The starting design was an 83-residue helical minibinder that laid two helices against a MaoC-like domain-containing protein from Bacteroidota. All the structures and binding effects described here were computed by a model, not measured.

Target sequence: MNTIQRPKIDDVFTFDFTFTEEEIQLYAKISGDCNPIHVSESYSKDTIFGRCIVHGYYSISIFSKVYGTLLYPEEHILISQNAKYLKPIFTGIEYTSIFTVKEIHPDKNRVLYKNEIFQKETGELKVTGEALLMNRKHYSW

Starting binder: SSKRYRELSGRIAELRAEMAVLDKELEPLEKEARKALANYPKGTPEAREAFYKAVKKVGKVSNKWDAKNFKVARAKKERRANQ

A model of the two together, with the target as the first chain:
Amino acid sequence: MNTIQRPKIDDVFTFDFTFTEEEIQLYAKISGDCNPIHVSESYSKDTIFGRCIVHGYYSISIFSKVYGTLLYPEEHILISQNAKYLKPIFTGIEYTSIFTVKEIHPDKNRVLYKNEIFQKETGELKVTGEALLMNRKHYSW
Amino acid sequence: SSKRYRELSGRIAELRAEMAVLDKELEPLEKEARKALANYPKGTPEAREAFYKAVKKVGKVSNKWDAKNFKVARAKKERRANQ
């Protein structure tokens, strides 16, 4: 992992991941979102998706893992996050998340990141959004 | 109505045949995008541009596939009501 002392416009961080069925069942319990489209294969096989889909909110939890544990994690505070869910995410499929520095605001200790999730084997864009992060340790110069 | 059931089955078969054509179009585009993505962490700006160009190509065809799949799902639901 590349830890950048001072981020620059267009700096990039990537993180590969997959979701498991166990994780989705646990998230359904934690969130209370037990909609059968997420947890019942018999229900979901007859939908346009053809199988269970990962909850939209859980799919972007990967961004929290990256910001909180991998990319400038010390004192990293999420200020805002938006997301567009363009295509479904499934368990057992390999994805790549890409984080791109879009704006730098050192006077406010903030960086705006573009967040994207692609299916690794196809290059298909699944989720896109932007996040504003504050970090008084790494985003002050 | 068995007549309606057979009509919907024919429509589903036609849509699936069209989707199979799109699957064949997708195969080389997905291969190109997959290769570009594998090189993305080490990529130059030009290599990253090529990746996003490849992603757009995949998306254009996969969106057509998704639209037909949506029609299949609606037809299957209506067909079940006519068993």

The binder's first helix ran from the target loop holding E121 and T122 to the strands carrying V12, T14, T96 and I98. Its second helix crossed the target's E116 and F118, passed E124 and K87, and reached the loop at I48. Each design was made from the running best and compared with it.

The first design was E30→D, at a first-helix glutamate that rested against the target's T122. It scored far below the start, and the model could no longer place the binder reliably. Aspartate keeps the charge but is one methylene shorter, so reach may have mattered, though that small contact hardly explains so large a loss.

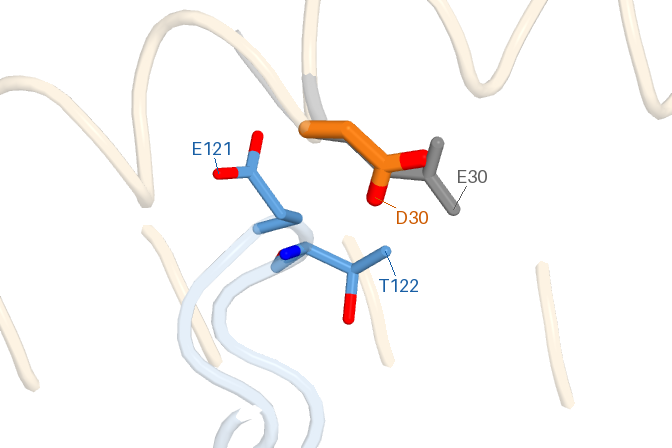
E30→D overlaid on the earlier pose near target E121 and T122, with the old side chain gray, the new one orange and target residues blue. Dashes in these pictures mark polar contacts in a single prediction; some don't hold up in repeat predictions, and the text doesn't count them.

N69→L and F70→L came together on the second helix, where N69 hydrogen-bonded to the backbone of the target's I48 and F70 lay against that residue. The pair was predicted to impair binding severely and gave no dependable pose. Leucine cannot form that hydrogen bond and offers less surface than phenylalanine, so either could have been responsible.

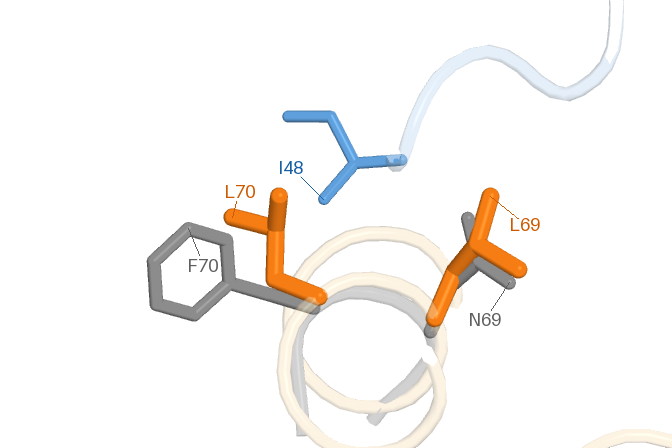
N69→L and F70→L overlaid on the earlier pose beside target I48.

Y40→V replaced a first-helix tyrosine that lay across the target's V12, T14 and I98. This design was predicted to bind more tightly and became the running best. The valine only grazed those residues, but the binder's R48 now packed against target D10, and its F51 against target I98. Removing the bulky ring may have let the second helix settle closer to the strands.

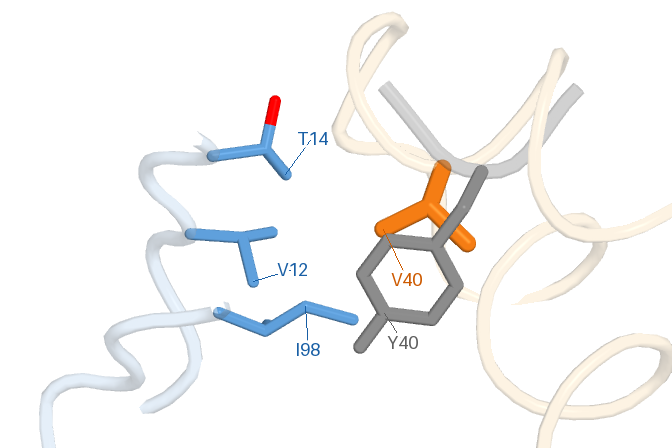
Y40→V with target V12, T14 and I98.

A73→V enlarged a second-helix alanine that had touched the target's I48 in the starting design. It was far inferior by the score, with no trustworthy placement of the binder. The extra methyl groups may have been hard to accommodate in this particular design, but no contacts were available to confirm that.

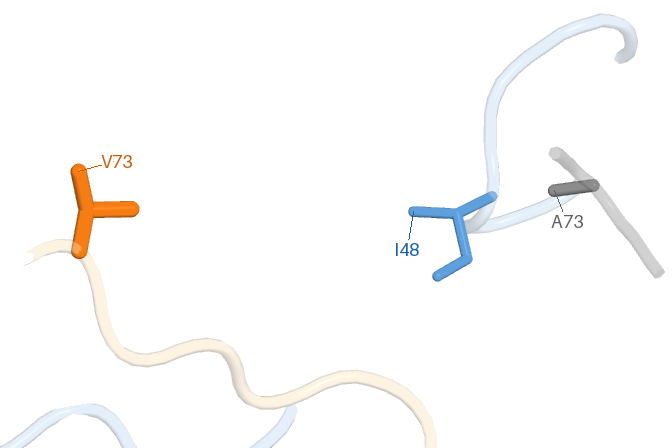
A73→V overlaid on the earlier pose next to target I48.

R48→Y and F51→W altered the second helix where it crossed the strands. R48 had hydrogen-bonded to the backbone of target D10 and leaned on D10 and V12, while F51 covered I98 and F118. The combination was expected to hurt badly, and the binding mode became uncertain. Losing the flexible arginine or crowding a hydrophobic patch with tryptophan could each account for it.

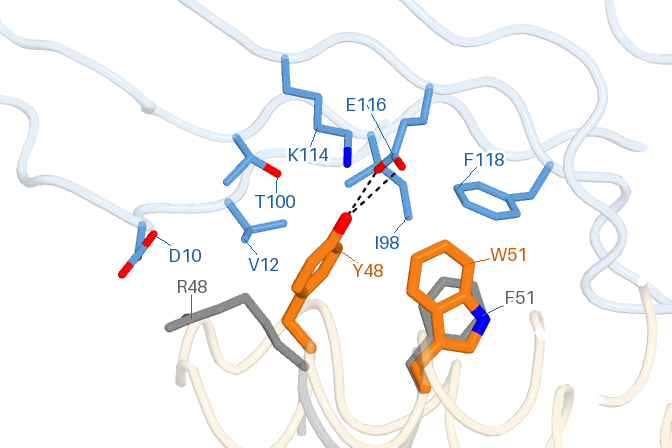
R48→Y and F51→W with target residues including D10, V12, I98 and F118.

Next, E30→D was paired with D66→N. E30 touched the target's T122, and D66, on the second helix, formed a salt bridge with target K87 while lying near the like-charged E124. The design scored far below the running best and had no convincing pose. Asparagine would remove both the attraction and the repulsion, but E30→D had already been damaging alone, so little could be inferred about position 66.

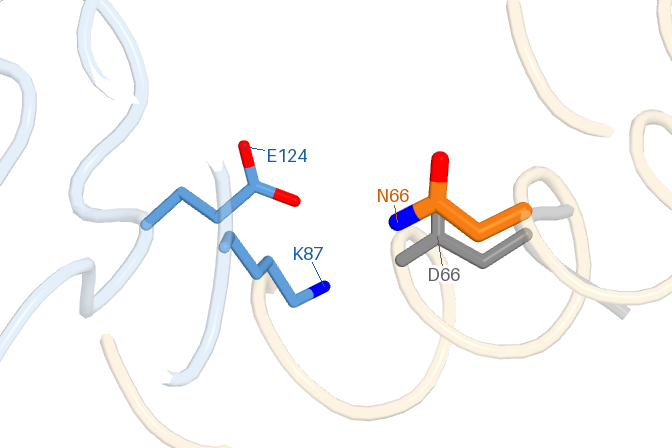
D66→N overlaid on the earlier pose with target K87 and E124.

Y52→R and N63→Q changed two hydrogen-bonding residues of the second helix. Y52 bonded to the target's E116 and packed against E116 and F118, and N63 bonded to K87. Predicted binding was much weaker, and the model settled on no reliable complex. Arginine might pair with a glutamate but lacks the aromatic ring, and glutamine's extra length could have misplaced its amide.

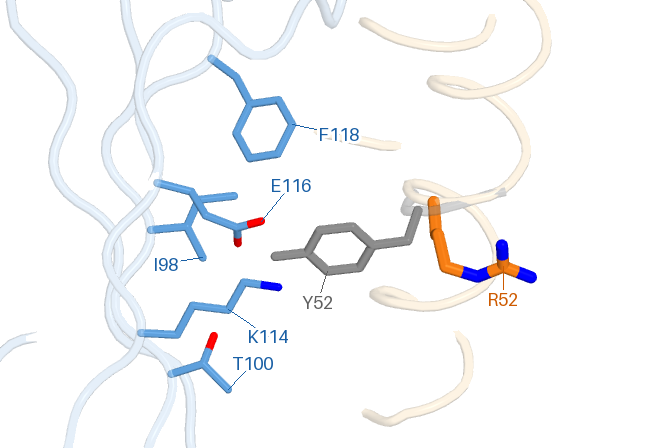
Y52→R with target residues including E116 and F118.

G59→M and K76→R replaced two second-helix residues that had no persistent contact with the target. The result was superior by the score, and both were carried forward. M59 nestled against the target's K87, E124 and L125, whereas R76 found no steady partner. The binder's R48 lost its packing on D10, as did F70 on I48. Methionine plausibly filled space that glycine had left empty, and it also suits a helix better, but neither replacement was tested alone.

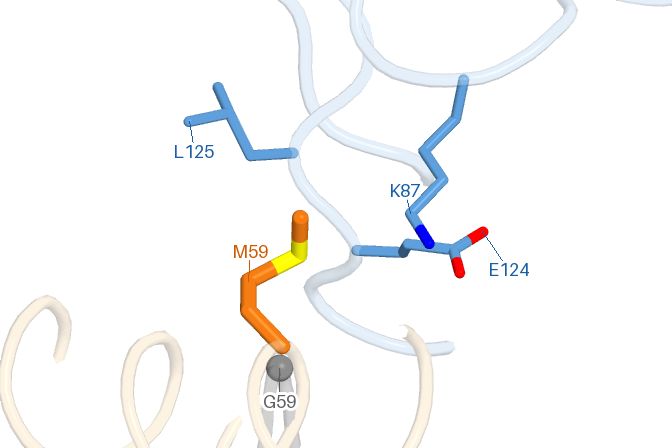
G59→M with target K87, E124 and L125.

Y52→W put a larger ring in place of the tyrosine that bonded to target E116 and lay against F118. It was predicted to impair binding sharply. Tryptophan still met F118 and also reached L125, but the E116 contact disappeared, and the binder's R48 came off V12. Aromatic bulk apparently could not substitute for a well-placed hydroxyl.

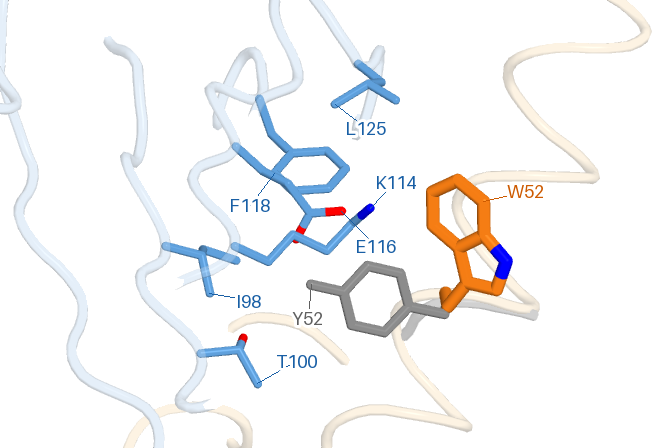
Y52→W with target residues including E116, F118 and L125.

Y52→V and D66→M changed the binder's partners for target E116 and F118 and for target K87, respectively. The design was far inferior by the score and could not be docked with any certainty. These nonpolar side chains can make neither the hydrogen bond nor the salt bridge, and giving up both probably added to the cost.

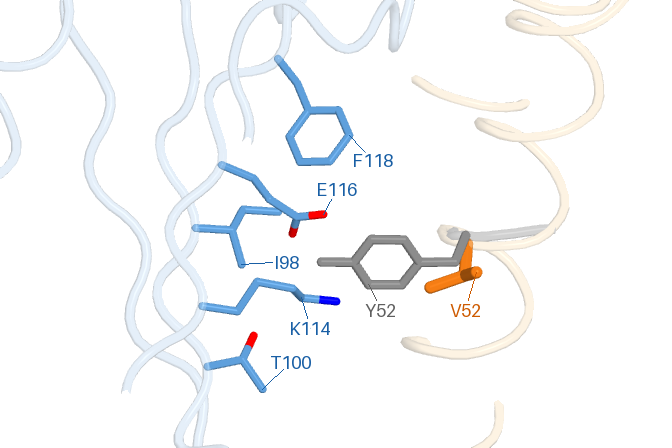
Y52→V overlaid on the earlier pose near target E116 and F118.

E30→K reversed the charge beside the target's T122, while Y52→H put a smaller ring at the position contacting E116 and F118. Together they were predicted to bind much more weakly. K30 still rested on T122, but H52 made no lasting contact. Histidine was probably too short to do tyrosine's job, although the charge reversal could also have contributed.

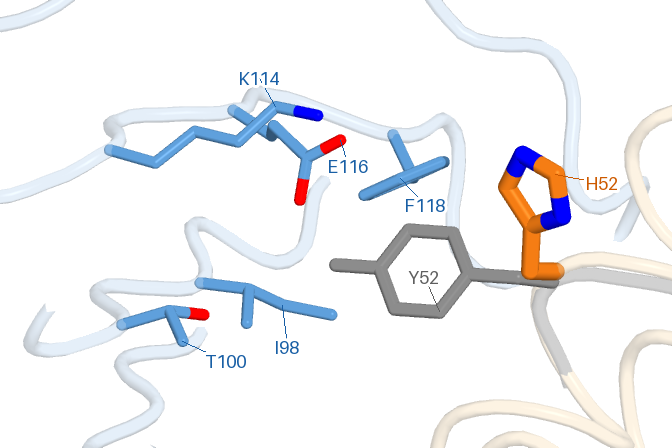
Y52→H with target residues including E116 and F118.

L37→R and D66→G replaced the first-helix leucine lying against target T96 and K120 and the aspartate paired with target K87. This was expected to hurt greatly, and no credible pose emerged. Arginine would bring positive charge near K120, while glycine would remove the salt bridge and could loosen the helix. Their effects could not be separated.

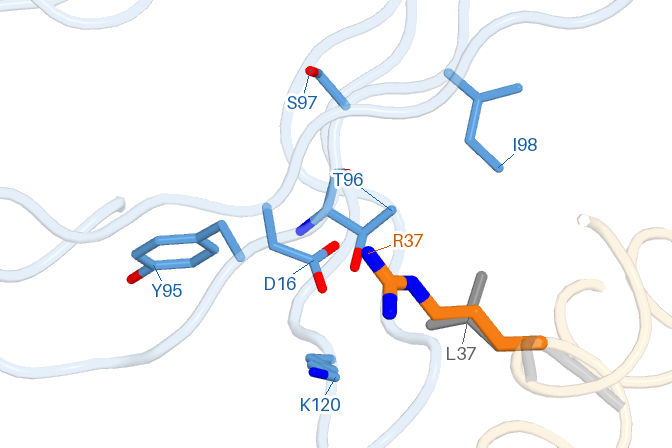
L37→R overlaid on the earlier pose with target residues including T96, I98 and K120.

Y52→K offered the target's E116 a positive charge in place of the tyrosine's hydrogen bond and its packing on E116 and F118. It scored far below the running best. The lysine held no steady contact, and the binder's R48 instead formed a salt bridge with E116 while leaving V12. Taken with the other variants, this suggested that the site needed tyrosine's combination of ring, length and hydroxyl.

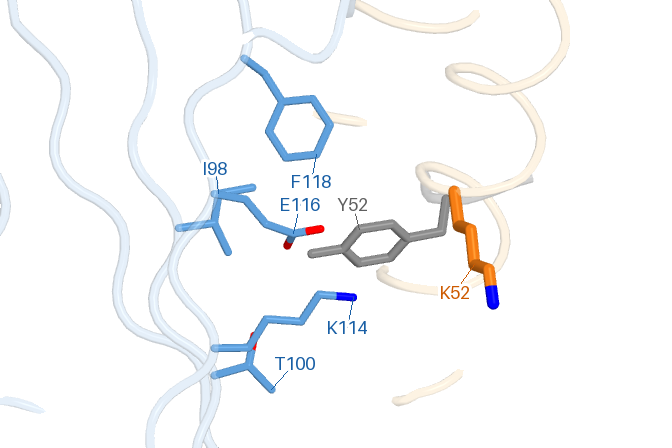
Y52→K with target residues including E116 and F118.

L37→D placed a short acid where leucine had lain against the target's T96 and K120. Binding was predicted to be greatly impaired, and the binder's position became unreliable. Although a lysine was nearby, the useful interaction was probably nonpolar packing against its carbon chain and the threonine, which a charged group would supply poorly.

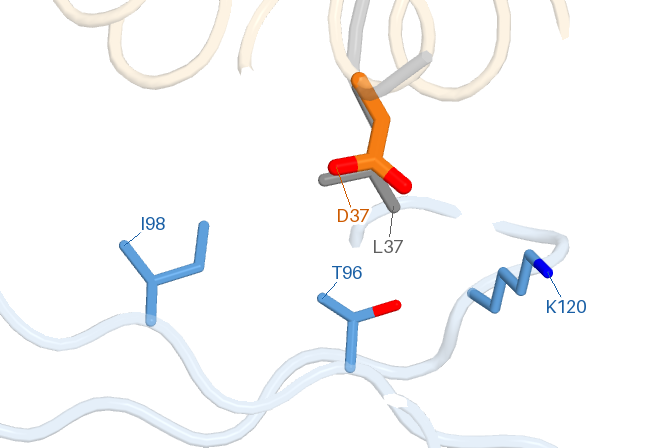
L37→D overlaid on the earlier pose with target T96, I98 and K120.

V55→A and A73→V shrank one second-helix residue and enlarged another. V55 had packed against the target's F118, and A73 by now only brushed I48. The pair was predicted to improve binding and became the running best. A55 lightly touched F118 and G123, V73 packed against T47 and I48, and the binder's R80 gained a salt bridge with target D46.

The same A73→V had been very costly earlier, so its effect seemed to depend on the rest of the binder. Trimming position 55 may have let the helix shift to accommodate it, but M59 and R76 had also arrived in between.

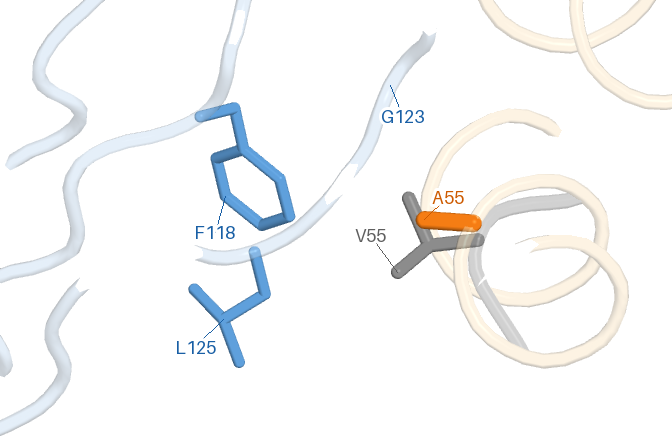
V55→A with target F118, G123 and L125.

R76→K and R80→E changed two arginines toward the end of the second helix, both of which now formed salt bridges with the target's D46. The design scored about level with the running best and was not kept. Neither new residue held a steady contact. The bridges therefore seemed to add little, perhaps because they lay at the edge of the interface, where water competes for charges.

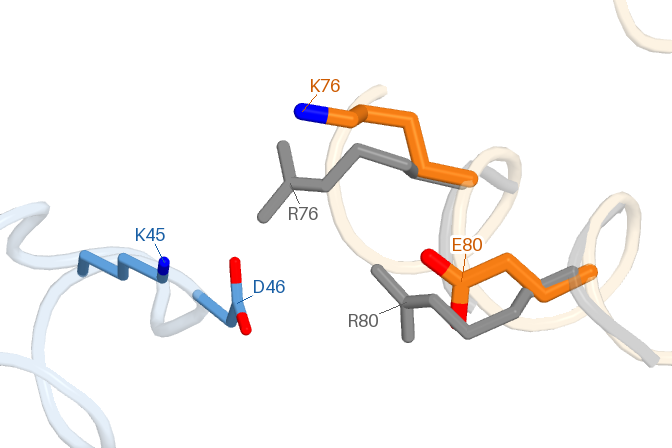
R76→K and R80→E with target K45 and D46.

A33→M and F70→M put methionine at two lightly engaged positions. A33, on the first helix, skimmed the target's T122 and G123, and F70 skimmed I48. The design was predicted to bind far more weakly and lacked a reliable pose. Methionine may have crowded the loop at position 33, but such faint original contacts did not explain the size of the drop.

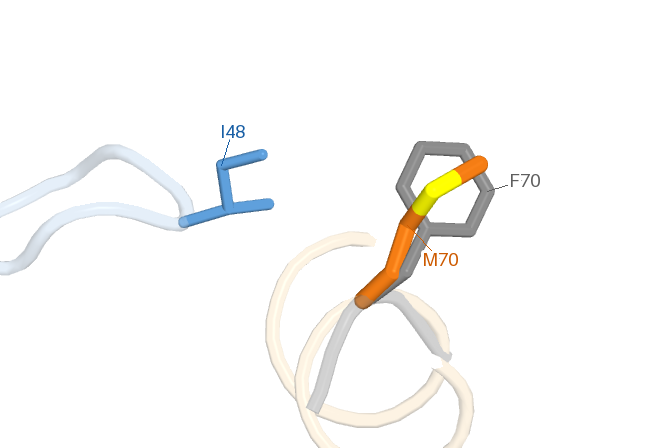
F70→M overlaid on the earlier pose beside target I48.

E30→K was combined with V40→T, changing the glutamate on target T122 and the valine that grazed V12, T14 and I98. This was inferior by the score. K30 kept its T122 contact, but T40 had no stable partner. The binder's R34 lost its hydrogen bond to the E121 backbone, and F51 lost its packing on I98. A lysine near R34, or a hydroxyl beside the nonpolar patch, may have unsettled the fit.

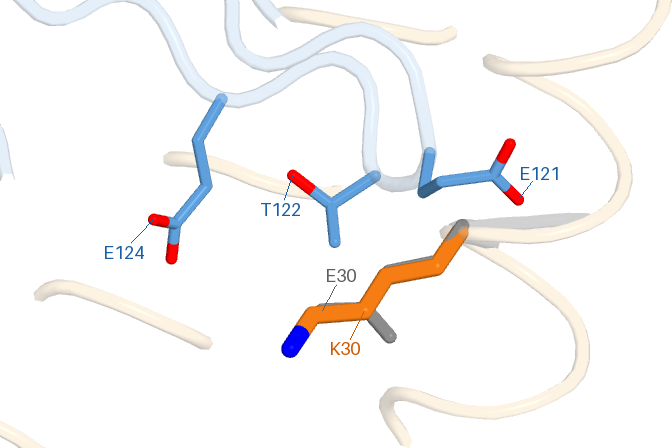
E30→K with target E121, T122 and E124.

A33→I and M59→Q replaced the alanine skimming target T122 and G123 and the methionine set against K87, E124 and L125. The design was predicted to bind more weakly. I33 packed on T122 and G123, and Q59 both packed on L125 and hydrogen-bonded to its backbone, but no longer met K87 or E124. The binder's S62 gained packing on E124, while D66 came near that like charge and R34 lost its bond to the E121 backbone. The new contacts apparently did not make up for the disturbance around this loop.

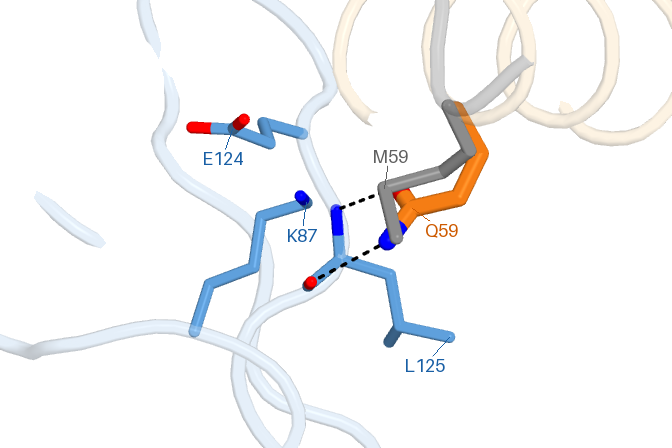
M59→Q with target K87, E124 and L125.

The best design overall carried Y40→V, V55→A, G59→M, A73→V and K76→R. It scored far above the start, with a confidently modelled interface.

Final binder: SSKRYRELSGRIAELRAEMAVLDKELEPLEKEARKALANVPKGTPEAREAFYKAAKKVMKVSNKWDAKNFKVVRARKERRANQ

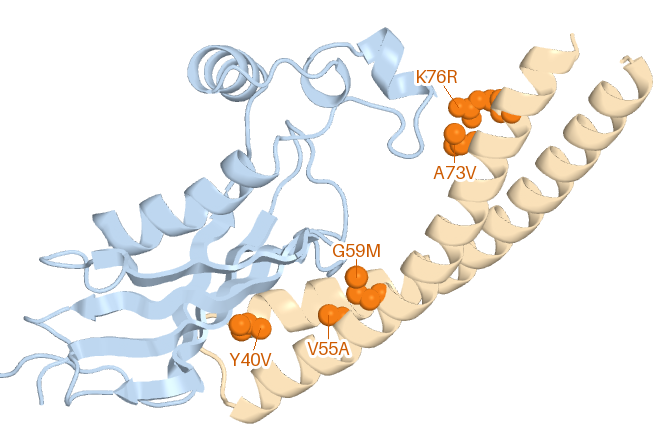
The whole final complex, with the target pale blue, the binder pale orange and side chains that differ from the start as orange spheres.

The predictions favored a binder that covered the target's I98 and F118 with F51 and met E116 and F118 with Y52. That tyrosine was the clearest requirement, since every design that changed it scored far lower. They also favored leucine at 37 against T96 and K120, and glutamate at 30 and arginine at 34 along the E121–T122 loop. Around the target's K87 and E124, the preferred arrangement was methionine at 59, supported by hydrogen bonds from S62 and N63 and a salt bridge from D66. The I48 loop was held by N69 and V73, although most of these positions were never tested singly.

Smaller side chains at 40 and 55 were part of the favored fit, with valine at 73 accepted only in the later context, while the salt bridges to target D46 appeared dispensable. The changes to avoid, by these predictions, were replacing Y52, putting charge at 37 and shortening E30, with more tentative warnings against enlarging A33 or giving up the acid facing K87.